Engineer: What surface does the binder cover on our target, the molybdopterin synthase sulfur carrier subunit from a Planctomycetota bacterium?

Analyst: Mostly loops, mixing hydrophobic and charged side chains, which two binder helices cover. Nothing here is measured; every structure and effect on binding is a model's prediction.

Engineer: The target sequence is MAIVHVPPQMQELTGGLTEVEAEGDSLRRLVSNLDTAYPGFKGRLIKDDLIAPGLAISIDNVVTSRGIFAEVLQDSVIHIIPAISGGR

The starting binder, a 94-residue minibinder, is SLFPKLNLLGLFDKSVKELEEDMKKYEDDPDLKKAVGKQFVKIQELIFRALKGSASKEEKEEFKKRLRELKKEKGQYLKSEEFKKFFDAVMNDQ

Mutations are always the binder's, and the parent is the best design so far. Leu32 packs against target Arg28 and Phe69, Ala35 against target Asp49 and Phe69, and Leu2 has no steady contact. Where does Leu2Tyr/Leu32Arg/Ala35Pro land relative to the parent?

Analyst: Far below it in the predictions, with no reliable placement on the target. Proline may disrupt the second helix, and arginine could repel target Arg28.

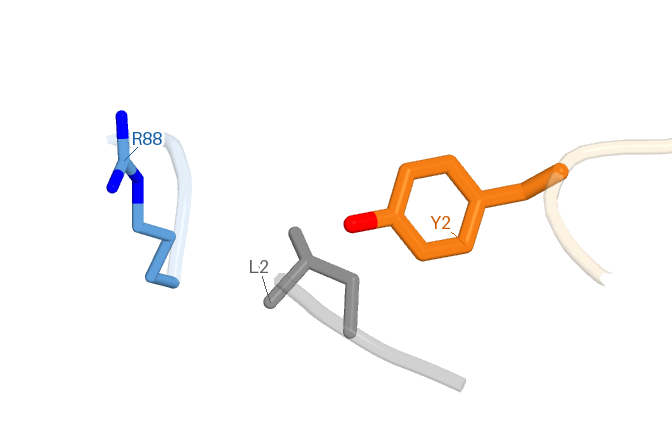
Leu2Tyr near target Arg88, overlaid on the parent's pose, with old side chain gray, new orange and target residues blue. In every panel, a dashed line is a polar contact in that particular model; the description keeps to bonds found in a majority of the models.

Engineer: Tyr26, like Leu32, rests on target Phe69; Glu21 has no steady partner. True or false: Glu21Pro/Tyr26Gly/Leu32Met binds less well than the parent.

Analyst: True, far less well by prediction, and its position is uncertain. Glycine removes an aromatic contact, and both it and proline could destabilize the first helix.

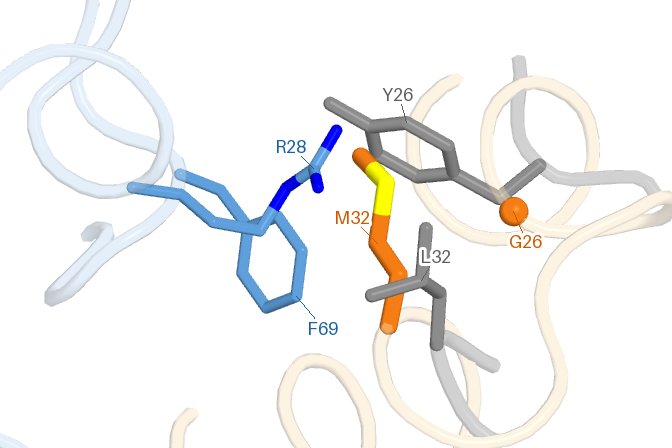
Leu32Met and Tyr26Gly with target Arg28 and Phe69, overlaid on the parent's pose.

Engineer: Glu18 hydrogen-bonds to target Ser65 and lies against Arg66. The binder's Gln39 bonds to the target's Ser65 backbone and touches Leu50, Arg66 and Gly67. Does Glu18Trp/Gln39Met reduce the hold?

Analyst: Yes, the predicted hold drops sharply, and no trustworthy pose emerges. Losing both hydrogen bonds to this loop is a plausible cause.

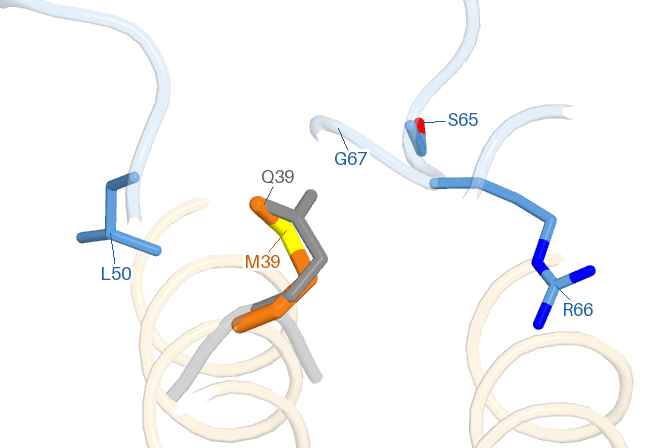
Gln39Met with target Leu50, Ser65, Arg66 and Gly67.

Engineer: Does Glu18Lys/Leu32Glu/Ala35Lys, changing residues beside target Arg66 and Phe69, strengthen binding?

Analyst: No, predicted binding gets much weaker, without a dependable pose. Lys18 may repel target Arg66, while the other charges would crowd its hydrophobic Phe69.

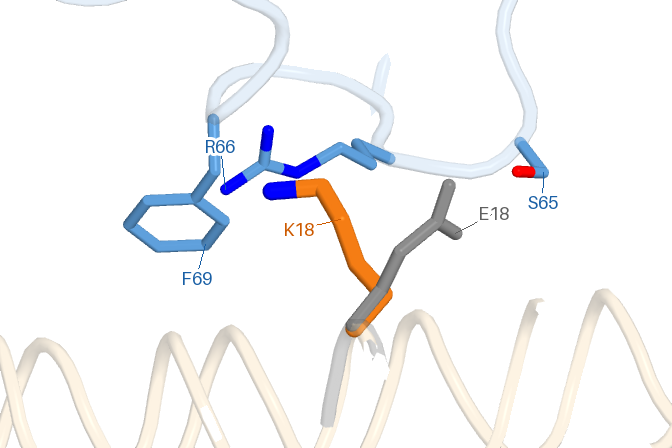
Glu18Lys with target Ser65, Arg66 and Phe69, overlaid on the parent's pose.

Engineer: Lys14 grazes target Ser65, and Asp31 makes no lasting contact. Good or bad for binding: Lys14Glu/Asp31Ala?

Analyst: Bad, the model predicts. Neither new residue steadily touches the target, and so small a contact change hardly explains the decline.

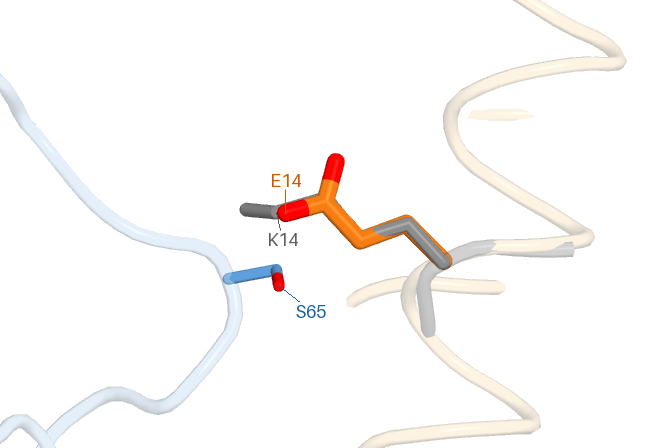
Lys14Glu with target Ser65.

Engineer: Ile43 packs against target Ser65, and Leu32 against target Arg28 and Phe69. Should I expect Leu32Asn/Ile43Val to leave binding intact, or change it?

Analyst: Expect a large change for the worse, with no convincing pose. Both mutations remove hydrophobic surface, which probably loosens the fit.

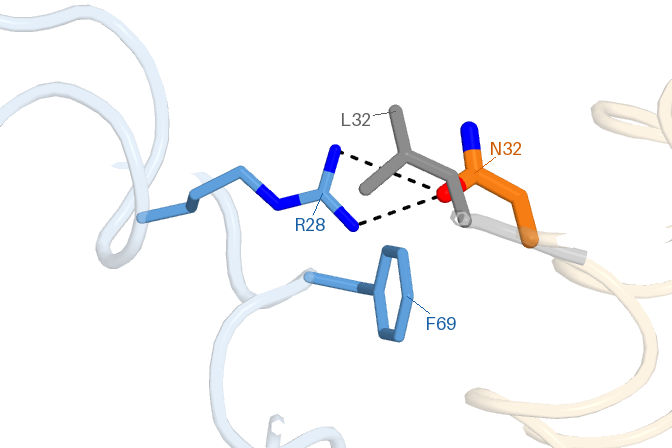
Leu32Asn with target Arg28 and Phe69.

Engineer: Val36 joins Leu32 against target Phe69. Where does Leu32Val/Val36Thr land?

Analyst: Far below the parent in predicted binding, and not confidently placed. A shorter side chain and an added hydroxyl may suit the ring poorly.

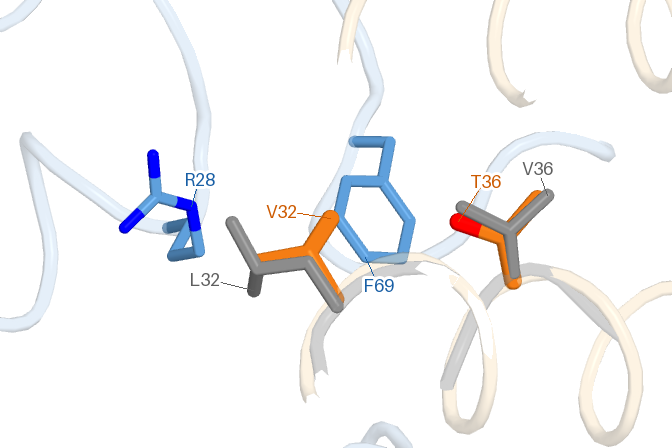
Leu32Val and Val36Thr with target Arg28 and Phe69, overlaid on the parent's pose.

Engineer: Lys38 hydrogen-bonds to the target's Asp48 backbone and leans on its Leu50; Val36 meets target Phe69. True or false: Val36Ile/Lys38Arg binds less well.

Analyst: True, as predicted. Both new residues keep those contacts, so the contacts leave the loss unexplained.

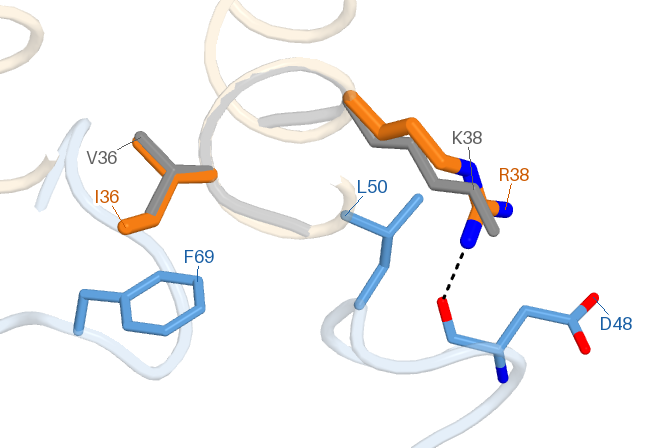
Lys38Arg and Val36Ile with target Asp48, Leu50 and Phe69.

Engineer: Does Glu18Ala/Leu32Val, at the contacts with target Ser65, Arg66, Arg28 and Phe69, reduce the hold?

Analyst: Yes, greatly, in the model, which finds no reliable pose. Alanine cannot supply glutamate's hydrogen bond, though Leu32Val may also contribute.

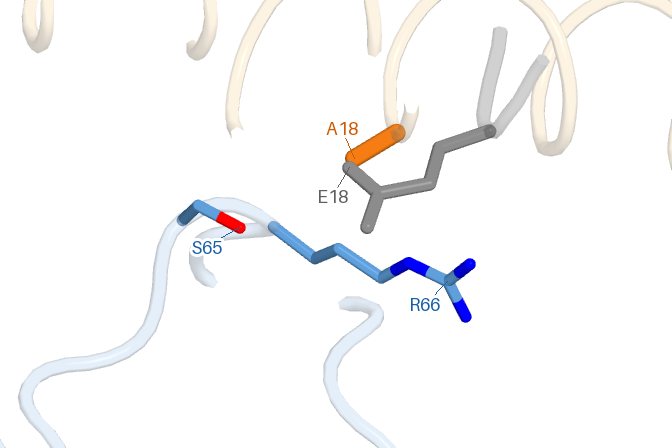
Glu18Ala with target Ser65 and Arg66.

Engineer: Leu46 and Ala50, in the second helix, have no steady target contact. Does Leu46Val/Ala50Ile strengthen binding?

Analyst: No, predicted binding is far weaker and the pose uncertain. Contacts don't explain it; these beta-branched residues may unsettle the helix or its packing.

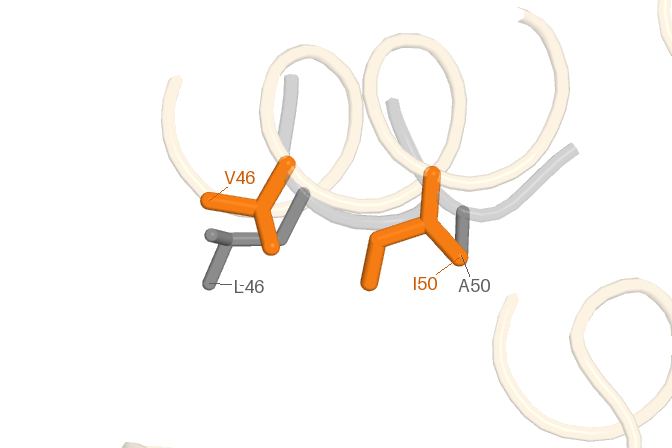
Leu46Val and Ala50Ile, with no target residue close enough to draw.

Engineer: Good or bad: Leu2Tyr/Glu21Asp/Leu32Tyr? Only Leu32 has steady partners, target Arg28 and Phe69.

Analyst: Very bad by prediction, with no credible placement. Tyrosine may fit poorly at 32, and aspartate favors helices less than glutamate does.

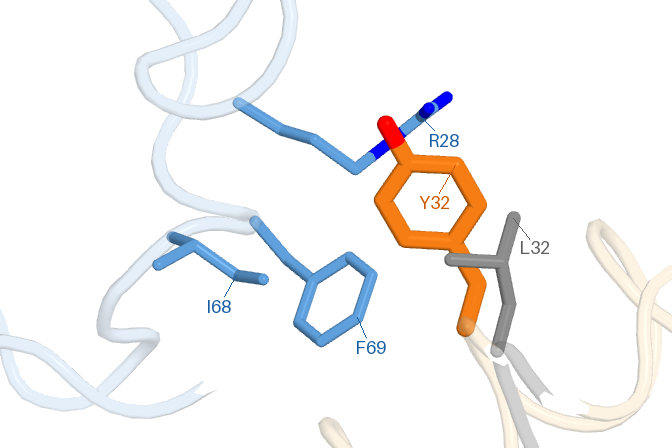
Leu32Tyr with target Arg28, Ile68 and Phe69, overlaid on the parent's pose.

Engineer: Lys14 brushes target Ser65, while Tyr26 and Leu32 contact target Phe69. Should I expect Lys14Tyr/Tyr26Val/Leu32Tyr to change binding?

Analyst: Yes, expect it to be much worse, with the pose unresolved. Moving the aromatic side chain from 26 to 32 may spoil the fit around that ring.

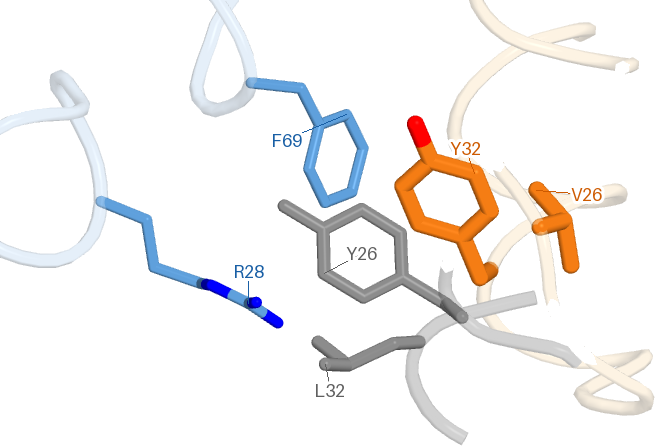
Leu32Tyr and Tyr26Val with target Arg28 and Phe69.

Engineer: Leu6 and Asp93 sit in loops and Gly53 in the second helix, none steadily touching the target. Where does Leu6His/Gly53Glu/Asp93Tyr land?

Analyst: Above the parent in predicted binding, so it becomes the new parent. None gains a steady contact. Replacing glycine might stabilize the helix, but no mutation can be singled out.

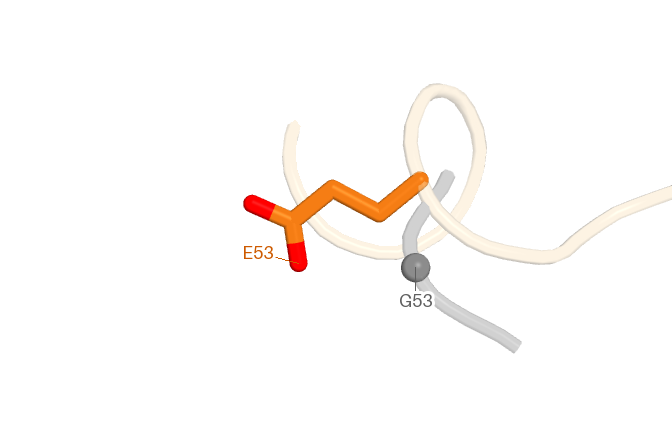
Gly53Glu, with no target residue close enough to draw.

Engineer: Tyr26 rests on target Phe69, and Lys42 just reaches target Leu50. True or false: Tyr26Arg/Lys42Arg binds less well than this parent.

Analyst: True, far less well in the model, with no dependable pose. Losing tyrosine's packing is a likely contributor.

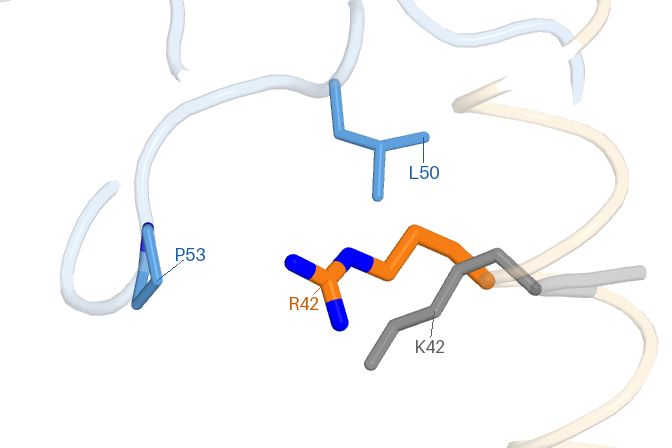
Lys42Arg with target Leu50 and Pro53, overlaid on the parent's pose.

Engineer: Leu2 now grazes target Val63, and Ile43 packs against target Ser65. Does Leu2Glu/Ile43Phe reduce the hold?

Analyst: No, the predicted hold becomes much firmer, and this becomes the parent. Phe43 spans target Val63, Thr64 and Ser65, while Glu2 skims target Ile81. The binder shifts: its Ser1 gains target His79, and its Phe3 gains target Ala56 and Ala83. It gives up the contacts from Leu32 to target Arg28 and Ala35 to target Asp49, and Lys38's bond to the target backbone. The broader ring plausibly helps, though both mutations arrive together.

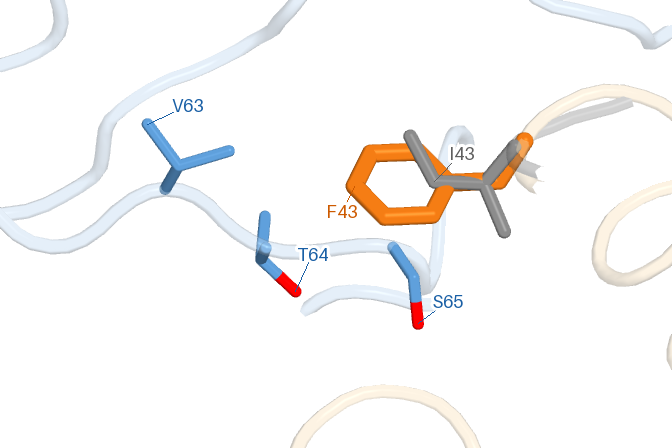
Ile43Phe with target Val63, Thr64 and Ser65, the old binder overlaid on the new pose.

Engineer: Glu2 lightly touches target Ile81, and Tyr26 still meets target Phe69. Does Glu2Ser/Tyr26Trp strengthen binding?

Analyst: No, predicted binding gets weaker. Ser2 keeps the light touch, but Trp26 loses its contact, perhaps through excess bulk. A new salt bridge from Glu18 to target Arg66 apparently doesn't compensate.

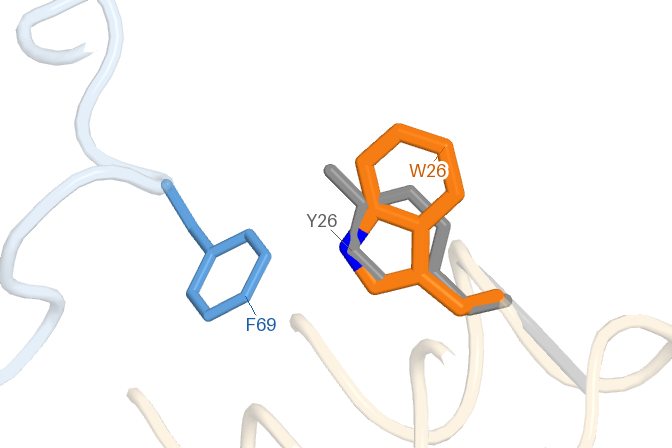
Tyr26Trp with target Phe69.

Engineer: Lys14 now packs against target Val62 and bonds to the target's Val63 backbone; Lys38 barely reaches target Leu50. Good or bad: Lys14Asn/Lys38Arg?

Analyst: Good, by prediction, and both are kept. Asn14 only brushes those valines, but Arg38 packs against target Leu50, and Glu18 gains the salt bridge to target Arg66. These gains may outweigh the lost bond. Lys38Arg also appeared in a weaker variant, so its value may depend on the pose or accompanying mutation.

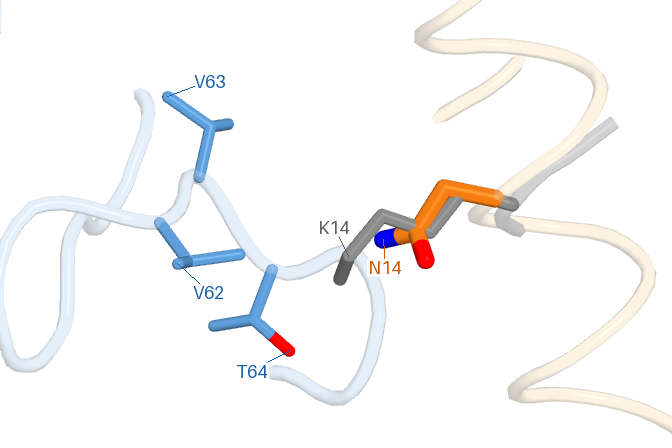
Lys14Asn with target Val62, Val63 and Thr64.

Engineer: Which design is best overall?

Analyst: That one, carrying Leu2Glu/Leu6His/Lys14Asn/Lys38Arg/Ile43Phe/Gly53Glu/Asp93Tyr. It is predicted to bind far better than the start, with a confidently modelled interface. Its sequence is SEFPKHNLLGLFDNSVKELEEDMKKYEDDPDLKKAVGRQFVKFQELIFRALKESASKEEKEEFKKRLRELKKEKGQYLKSEEFKKFFDAVMNYQ

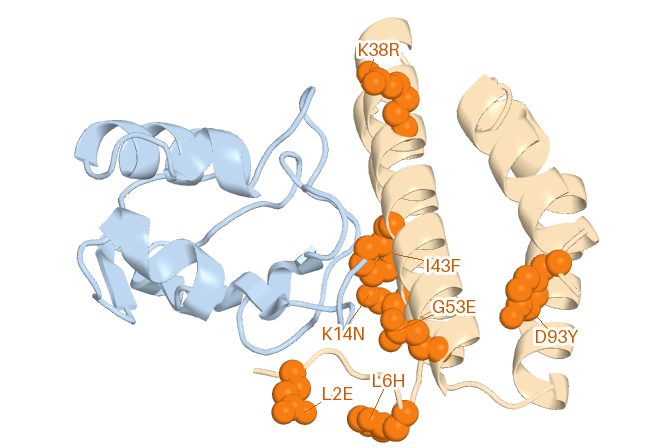
The final complex, target pale blue and binder pale orange, with side chains differing from the start as orange spheres.

Engineer: What does this target want from a binder?

Analyst: The predictions favor acidic residues around target Arg66, which forms salt bridges with the binder's Glu18, Glu21 and Asp22; the binder's Lys25 pairs with target Glu71. They also favor hydrogen bonding to the target's loops, from Glu18 to target Thr64 and Ser65, and from Gln39 to the target's Ile51 and Ser65 backbone.

Hydrophobic packing surrounds this polar center. Tyr26, Ala35 and Val36 enclose target Phe69, while Phe43, Pro4 and Leu11 cover target Val63. The long side chains of Arg38 and Lys42 lie against target Leu50. Phe3 and Leu46 reach target Ala56 and Ala83, and Glu53 hydrogen-bonds to target Ser85.

The predictions discourage proline within the helices, losing the acid at 18, and adding polar or charged groups around target Phe69. Every variant replacing Tyr26 or Leu32 fares worse too. No mutation appears alone, so these preferences remain inferences from combinations.